An arginine on a short helix marked the site studied here, on a phage tail assembly protein from Comamonas. Beside it ran a loop bearing a methionine and a valine, followed by a helix that began with a lysine. The binder was a nanobody of 118 residues, with both chains numbered sequentially rather than by an antibody scheme. All structures and outcomes were computed, and none was confirmed by experiment.

Target sequence: MSNKTVENNDNSKSVTLDTPLTLPSGTVITTVIVRKPSAGALRGLALSDLLRLQTDAIQTILPRVTEPMIVKQEVQNLDPADLVQLGTAVSSFLLPKADRADFQSE

Starting binder: QVQLVESGGGLVQAGGSLRLSCAASGSTSRIDEVGWYRQAPGKERELVAAIQLPVDSTYYADSVKGRFTISRDNAKNTVYLQMNSLKPEDTAVYYCAANLIGSSETYWGQGTQVTVSS

This is the structural model for those sequences.
């Protein structure tokens, strides 16, 4: 369930891909919602690998936190700049509020 | 390493049902995604359904939504695809695929034939 208006808030971020992803079905994905990872979504992953944008870690977590779901096969087809953009969205949820680069009034 | 064995394919009349099974062995605790793919003659292999573990979120292709259900039985290390209201266009070889945490490799089964007669 995502809130239809859940875009950029404490629990999700909307990411517009620089290179839209064309699925084998012909469907083109241009905007991806990245959700804050649950404890289950983080299982088996080192948080430090996510924070430093380690490629394998980002590719592993993205299917667990993207809407529409980008399955592992398709994550490997993402443009590298978009992999970084999506990975950055994921890692932003892992920082304490006081350490976030985008200062927020919260 | 992971080995996957599909079963449950066969010949069925349109409107019928089949349940495919994907039994996993080996390093099964590291599996984090299982997908069912299908490939009809002359067509590209397409993703039909997927399940993310351990959260059990699911994905379905539009062509099968409402008719197919992916599920799992952790005790048996098995993922199922329940296929209802089958149509001739569902005729294909169905493949189970698994991805493991920390690996970029996808492990594939040998496939099971599903034939839906009109």
């Amino acid at each position: 369930m995502s809130n239809k208006t859940v875009e950029n808030n404490d629990n999700s971020k909307s990411v517009t891909l620089d290179t839209p992803l064309t699925l084998p079905s012909g469907t083109v994905i241009t905007t991806v919602i990245v959700r804050k990872p649950s404890a289950g979504a983080l299982r088996g992953l080192a948080l430090s690998d996510l924070l430093r944008l380690q490629t394998d870690a980002i590719q592993t977590i993205l299917p667990r936190v993207t809407e529409p779901m980008i399955v592992k096969q398709e994550v490997q087809n993402l443009d590298p700049a978009d992999l970084v953009q999506l990975g950055t969205a994921v890692s932003s949820f892992l920082l304490p509020k006081a350490d976030r680069a985008d200062f927020q009034s919260e | 390493q992971v080995q996957l064995v599909e079963s449950g394919g066969g010949l069925v009349q349109a409107g019928g049902s089949l349940r495919l099974s994907c039994a996993a062995s080996g390093s099964t605790s590291r599996i984090d995604e299982v997908g069912w793919y299908r490939q009809a003659p002359g067509k590209e292999r397409e993703l039909v359904a997927a399940i993310q573990l351990p959260v059990d979120s699911t994905y379905y292709a539009d062509s099968v939504k409402g008719r197919f259900t992916i599920s799992r039985d952790n005790a048996k290390n098995t993922v199922y695809l329940q296929m209802n209201s089958l149509k001739p266009e569902d005729t294909a070889v169905y493949y189970c695929a698994a991805n493991l945490i920390g690996s970029s490799e996808t492990y594939w089964g040998q496939g099971t034939q599903v034939t839906v007669s009109s």

In the starting model, the binder's first variable loop, CDR1, formed a salt bridge from Asp32 to the target's Arg64. CDR2 rested on the target's Gly40, Pro63 and Met69, while CDR3 reached its Gly44 and Lys72. Each candidate carried one or more swaps in the binder and was compared with the working design, the best found up to that point.

The first candidate changed glutamate 33 to methionine in CDR1 and threonine 58 to isoleucine in CDR2, which left the predicted hold on the target about as it was. Met33 still lay against the target's Val71 but lacked the glutamate's packing and backbone hydrogen bond with Lys72. Position 58 only grazed the target's Met69 either way. New CDR2 packing on the target's Arg64 may have offset the losses. Neither swap was kept.

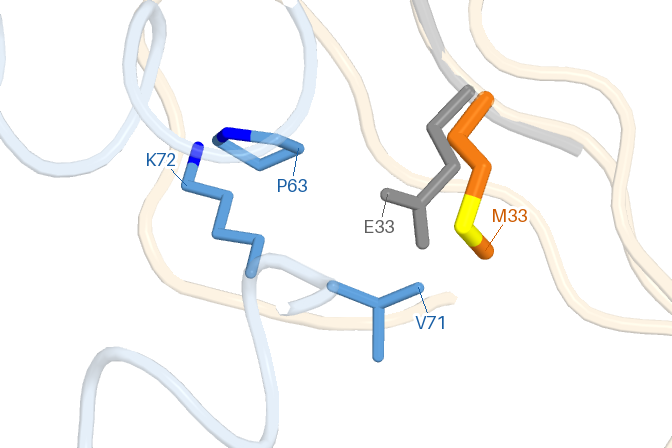
Glutamate 33 to methionine near the target's Pro63, Val71 and Lys72, with the old side chain gray, the new one orange and target residues blue. Only one of the repeated predictions is pictured each time, with dashes for its possible hydrogen bonds; the text goes by what most predictions agree on, which may be fewer bonds.

Changing glutamate 33 to phenylalanine and, in CDR2, glutamine 52 to leucine seemed unfavorable to predicted binding. Gln52 had rested on the target's Pro63 and Met69, next to the patch covered by the binder's Glu33. Both replacements removed polar groups, but the complex could not be modelled reliably, and their separate effects remained unknown.

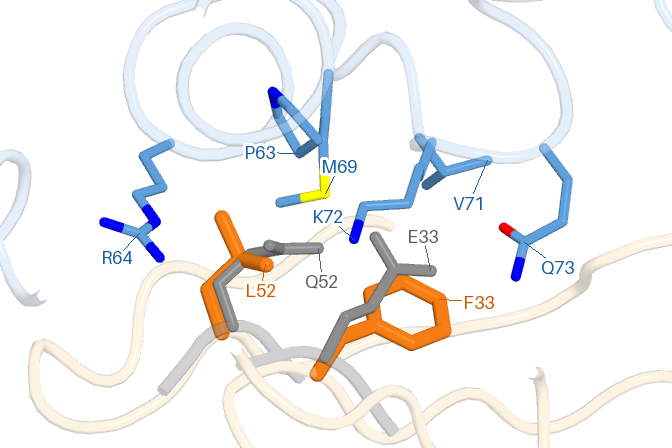
Glutamine 52 to leucine and glutamate 33 to phenylalanine, with the target's Pro63, Met69, Val71 and Lys72.

With leucine 53 to glutamate in CDR2 and asparagine 99 to glycine, leucine 100 to histidine and serine 104 to glycine in CDR3, the binder was predicted to match the working design. Positions 53 and 104 gave up only faint contacts. Gly99 lost most of the packing on the target's Lys72, but that lysine gained a hydrogen bond from the His100 backbone and a salt bridge from the binder's Asp32. The trade appeared even, and the swaps were set aside.

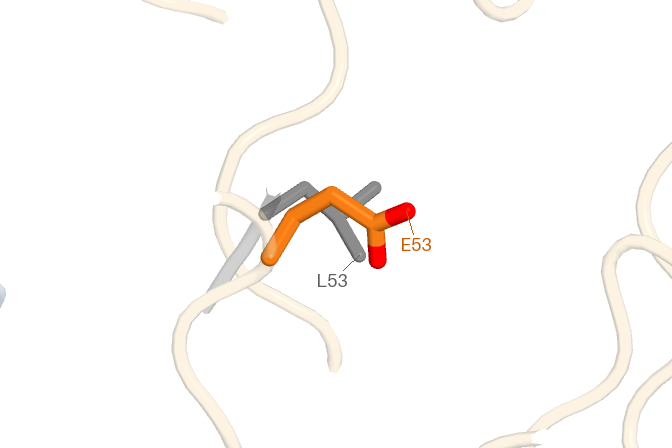
Leucine 53 to glutamate, with no target residue near enough to draw.

Next, glutamine 52 to phenylalanine and glycine 102 to leucine sharply lowered predicted binding. No dependable docked structure emerged. The ring might have crowded the target's Pro63 and Met69, or the leucine might have restricted CDR3, where Gly102 had made no lasting contact.

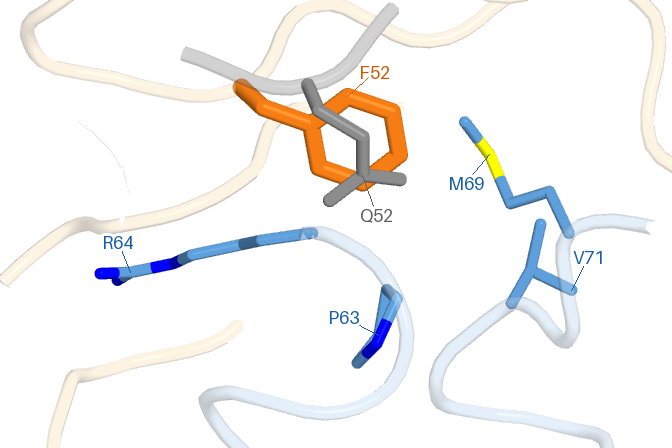
Glutamine 52 to phenylalanine beside the target's Pro63, Arg64, Met69 and Val71.

Two CDR3 swaps, isoleucine 101 to threonine and serine 103 to glutamine, left the modelled hold tighter. Thr101 kept the packing on the target's Gly44 and added a hydrogen bond to Arg64, something the hydrocarbon side chain of isoleucine could not do. Position 103 bonded to the target's Lys72 through its backbone both before and after. The hydroxyl offered a plausible explanation, although the swaps were not tested apart. Both entered the working design.

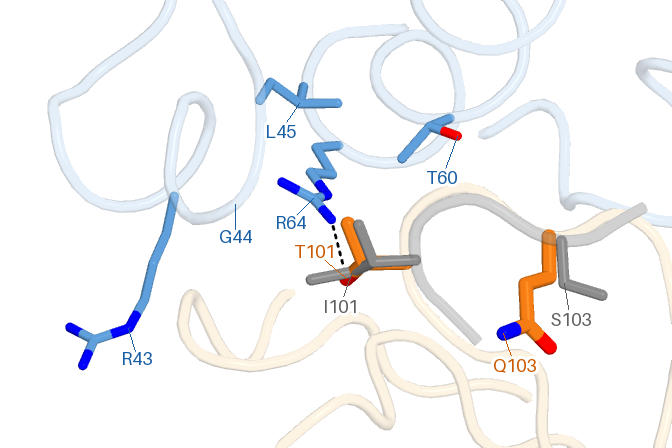
Isoleucine 101 to threonine and serine 103 to glutamine, with the target's Gly44, Thr60 and Arg64.

Asparagine 99 to glutamate appeared unfavorable to computed binding. Glu99 still packed on the target's Lys72 and added a hydrogen bond to Gln73, while the backbone of the binder's Leu100 gained one to Lys72. These contacts did not explain the decline. Perhaps the longer, charged side chain cost more to accommodate than its bond repaid. Asn99 stayed.

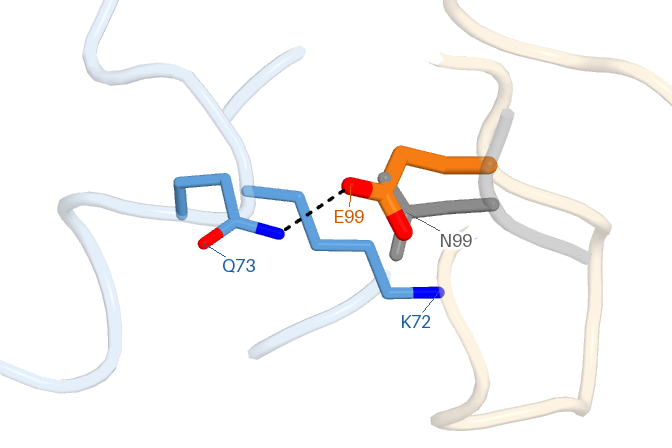
Asparagine 99 to glutamate next to the target's Lys72 and Gln73.

With proline 54 to serine in CDR2, the binder was predicted to outperform the working design by a wide margin. Pro54 had rested on the target's Gly40, whereas Ser54 packed on Arg64, as the binder's Val55 now did too. Proline constrains the backbone, so removing it may have let the loop settle around the arginine. The gain came even though the binder's Thr101 lost its hydrogen bond there. Ser54 was carried forward.

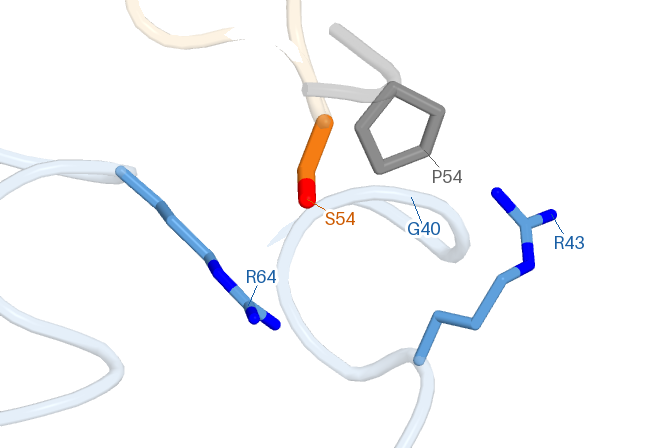
Proline 54 to serine among the target's Gly40, Arg43 and Arg64.

Glutamine 52 to phenylalanine, this time alone, greatly lowered predicted binding. Gln52 had been nestled among the target's Pro63, Arg64 and Met69, and with the ring the binder found no convincing position. This swap was therefore sufficient for the loss, suggesting that the recess suited a slender, flexible side chain with a polar tip.

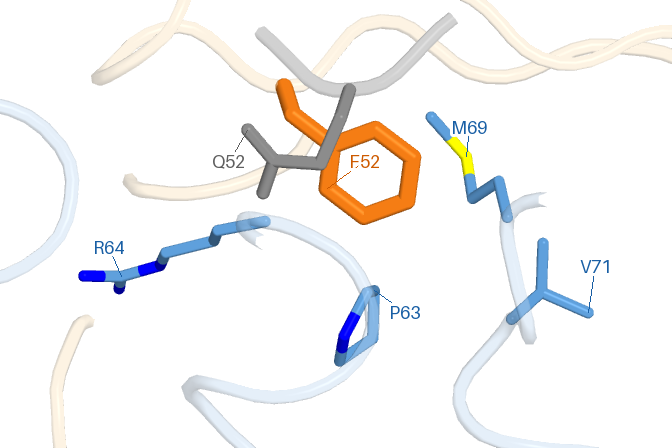
Glutamine 52 to phenylalanine against the target's Pro63, Arg64, Met69 and Val71.

Aspartate 32 to tryptophan, paired with serine 104 to aspartate, left the expected hold much looser. Tryptophan could not preserve the salt bridge to the target's Arg64, and Ser104 had only brushed its Lys72 and Gln76. The missing charge was the likelier cause, but an uncertain structure left that unproven.

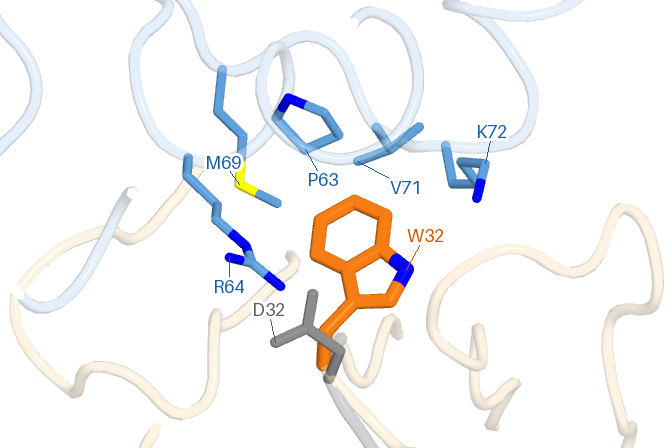
Aspartate 32 to tryptophan, overlaid on the earlier design's pose near the target's Pro63, Arg64 and Lys72.

Aspartate 32 to arginine with serine 54 to glycine seemed strongly unfavorable to predicted binding. Both original residues had touched the target's Arg64. One swap put a positive charge where that arginine's acidic partner had been, and the other removed a side chain that packed on it. Either could have contributed, and no reliable arrangement was obtained.

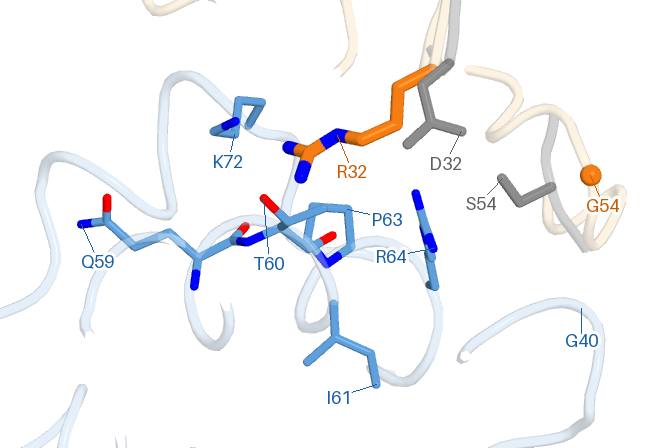
Aspartate 32 to arginine and serine 54 to glycine, overlaid on the earlier pose by the target's Gly40, Pro63 and Arg64.

With isoleucine 51 to methionine, serine 54 to arginine, asparagine 99 to leucine and glutamine 103 to serine, the binder was predicted to fall far below the working design. Ile51 had scarcely reached the target's Met69, while positions 99 and 103 had engaged Lys72. The binder's Arg54 may have been repelled by the target's Arg43 and Arg64, but the docking was too doubtful to single out a swap.

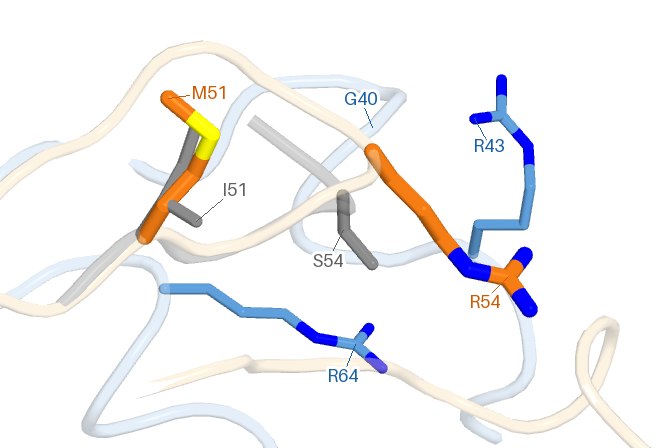
Serine 54 to arginine and isoleucine 51 to methionine, overlaid on the earlier pose with the target's Gly40, Arg43 and Arg64.

Valine 55 to alanine in CDR2 lowered computed binding steeply. Val55 had covered the target's Gly40, Ala41 and Arg64, while alanine reached only the arginine. Glycine and alanine leave a helix surface shallow and exposed, and the valine's methyl groups probably supplied the bulk needed to cover it.

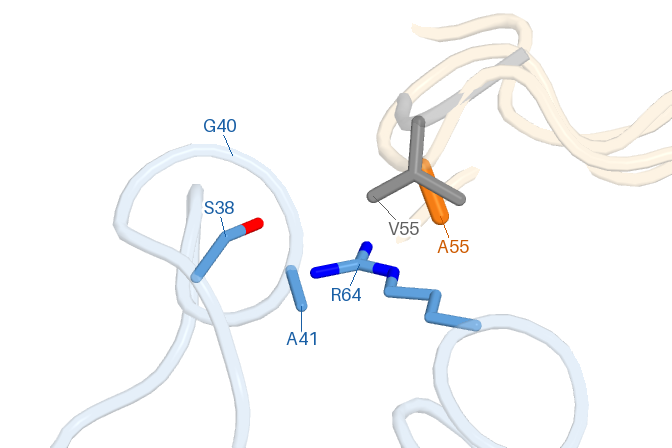
Valine 55 to alanine facing the target's Gly40, Ala41 and Arg64.

Serine 54 to valine left the predicted hold looser. Val54 still packed on the target's Arg64. The binder's Thr101 even regained contacts with the target's Gly44 and Arg64, and its Gly102 backbone bonded to the target's Thr60, so the contacts gave no reason for the loss. Branching close to the backbone may have suited this turn poorly. Ser54 remained.

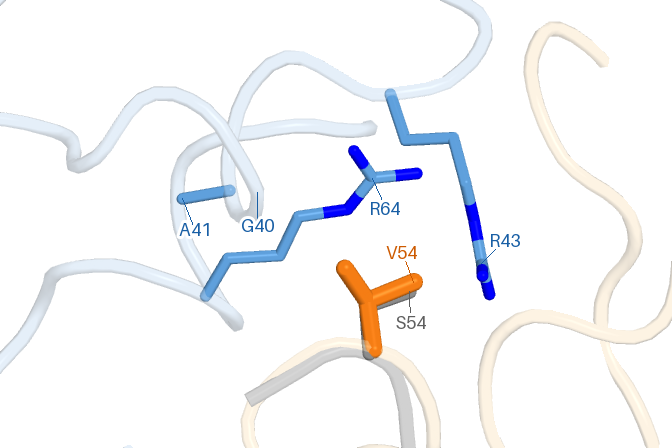
Serine 54 to valine with the target's Gly40, Ala41, Arg43 and Arg64.

Asparagine 99 to arginine appeared highly unfavorable to modelled binding, and the complex could no longer be placed with confidence. Asn99 had packed against the target's Lys72, where arginine would bring like charges together. Since glutamate had also done poorly, length as well as charge may have mattered.

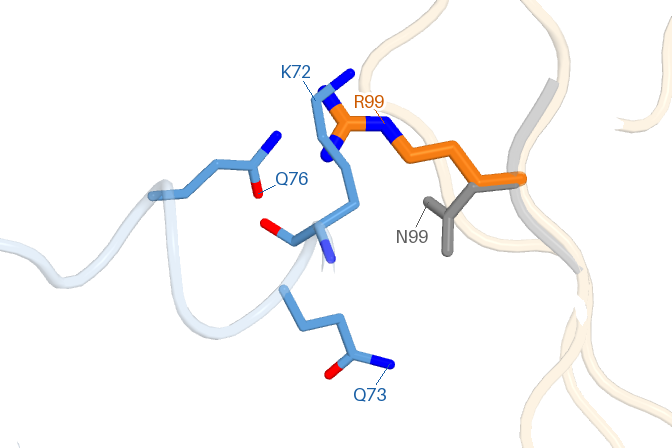
Asparagine 99 to arginine, overlaid on the earlier pose near the target's Lys72, Gln73 and Gln76.

With aspartate 32 to tryptophan, glutamate 33 to aspartate, serine 54 to alanine and threonine 106 to histidine, the binder was expected to underperform the working design badly. The original residues had spanned the target from Arg64 to a light touch on Gln73. No trustworthy structure resulted. Loss of the acid at binder position 32 was again a suspect, though again not isolated.

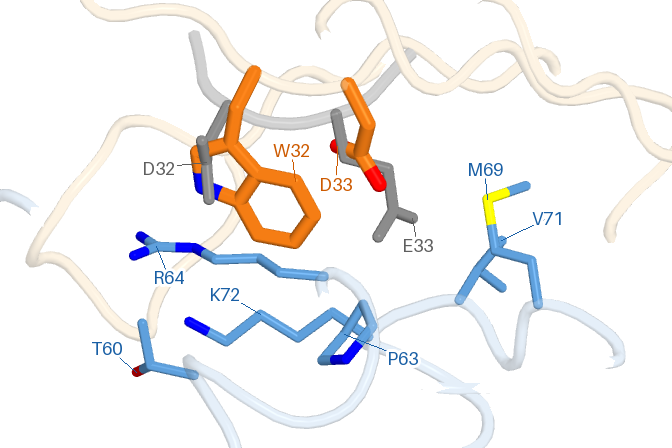
Aspartate 32 to tryptophan and glutamate 33 to aspartate, with the target's Arg64, Met69, Val71 and Lys72.

Glutamate 33 to aspartate, alanine 50 to asparagine, tyrosine 59 to arginine and serine 104 to tryptophan together kept predicted binding steady. The shorter Asp33 lost steady contact with the target's Met69, Val71 and Lys72, while Asn50 extended its position's reach from Met69 to Val71. Arg59 retained the tyrosine's packing on the target's Met69, bonded to its backbone and formed a salt bridge with Glu74. Trp104 lay on the target's Gln59 and Gln76. Gains and losses may have cancelled, and none of the swaps was kept.

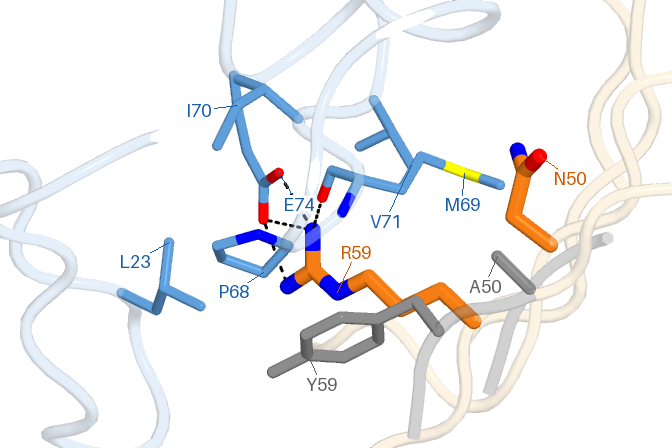
Tyrosine 59 to arginine and alanine 50 to asparagine by the target's Met69, Val71 and Glu74.

Serine 54 to threonine, valine 55 to asparagine, asparagine 99 to alanine and serine 104 to histidine left the computed hold far looser. Thr54 and Ala99 still packed on the target's Arg64 and Lys72, respectively, and His104 found its Asp56. Asn55 bonded to the backbone of the target's Arg64 but left Gly40 and Ala41 uncovered. That echoed the alanine result at binder position 55, although the branched Thr54 may have shared responsibility.

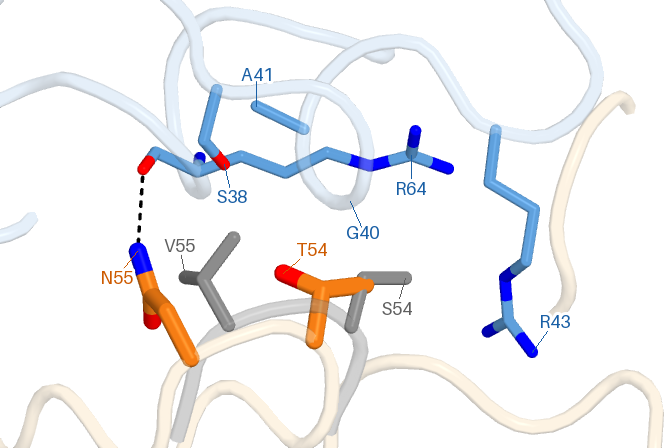
Valine 55 to asparagine and serine 54 to threonine, with the target's Gly40, Ala41, Arg43 and Arg64.

Isoleucine 51 to asparagine, serine 54 to glutamine, tyrosine 59 to arginine and asparagine 99 to threonine seemed favorable to predicted binding. Gln54 stayed on the target's Arg64 and was long enough to hydrogen bond with Arg43. Arg59 again joined the target's Met69 backbone and Glu74. Thr99 preserved packing on the target's Lys72, Asn51 remained peripheral, and the binder's framework Glu46 met the target's Pro24. The added polar pairings plausibly helped, though no swap could be credited alone. All four entered the working design.

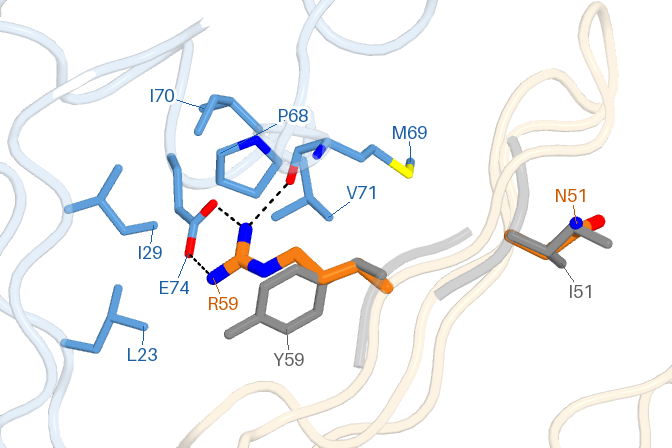
Tyrosine 59 to arginine and isoleucine 51 to asparagine, with the target's Leu23, Met69 and Glu74.

With aspartate 32 to glutamate and glutamine 54 to tyrosine, the binder was predicted to match the working design. Glu32 maintained the salt bridge to the target's Arg64. Tyr54 replaced the hydrogen bond to the target's Arg43 with packing, staying on Arg64 as well, while the binder's Thr106 lost its bond to the target's Gln73. Aromatic rings often lie well against arginines, which may have compensated. Neither swap was adopted.

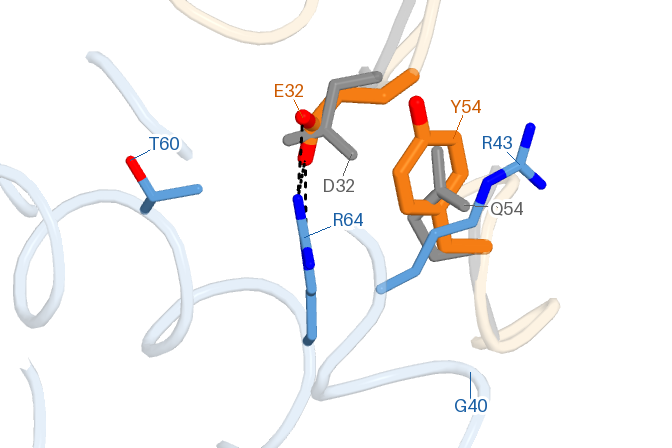
Glutamine 54 to tyrosine and aspartate 32 to glutamate, with the target's Arg43 and Arg64.

The best design overall thus differed from the start by Asn51, Gln54, Arg59, Thr99, Thr101 and Gln103. It was predicted to bind far better, with a confidently modelled interface.

Final binder: QVQLVESGGGLVQAGGSLRLSCAASGSTSRIDEVGWYRQAPGKERELVAANQLQVDSTRYADSVKGRFTISRDNAKNTVYLQMNSLKPEDTAVYYCAATLTGQSETYWGQGTQVTVSS

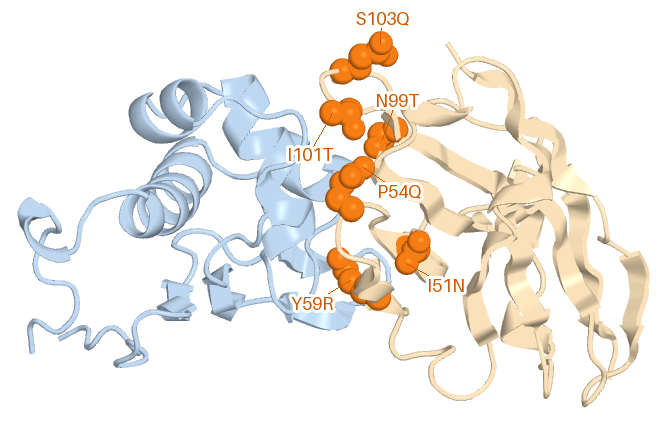
The final complex, with the target pale blue, the binder pale orange and the side chains changed from the start as orange spheres.

For this target, the predictions favored a binder that surrounded Arg64. That meant an acid at binder position 32, slender glutamine at 52, and valine at 55 to cover the neighboring helix. At binder position 54, serine, or glutamine reaching the target's Arg43, was preferred to proline or valine, and tyrosine was tolerated. Along the target's Met69 to Glu74 stretch, the favored design used Glu33, which proved replaceable in combination, Arg59 opposite Glu74, and a compact neutral residue at 99 against Lys72. Its Thr101 and Gln103 had been favored as a pair.

The predictions argued against phenylalanine at binder position 52, shrinking the valine at 55, and long charged side chains at 99. Less directly, they warned against losing the acid at 32 or placing positive charge beside the target's arginines. An added hydrogen bond alone was an unreliable guide to predicted improvement.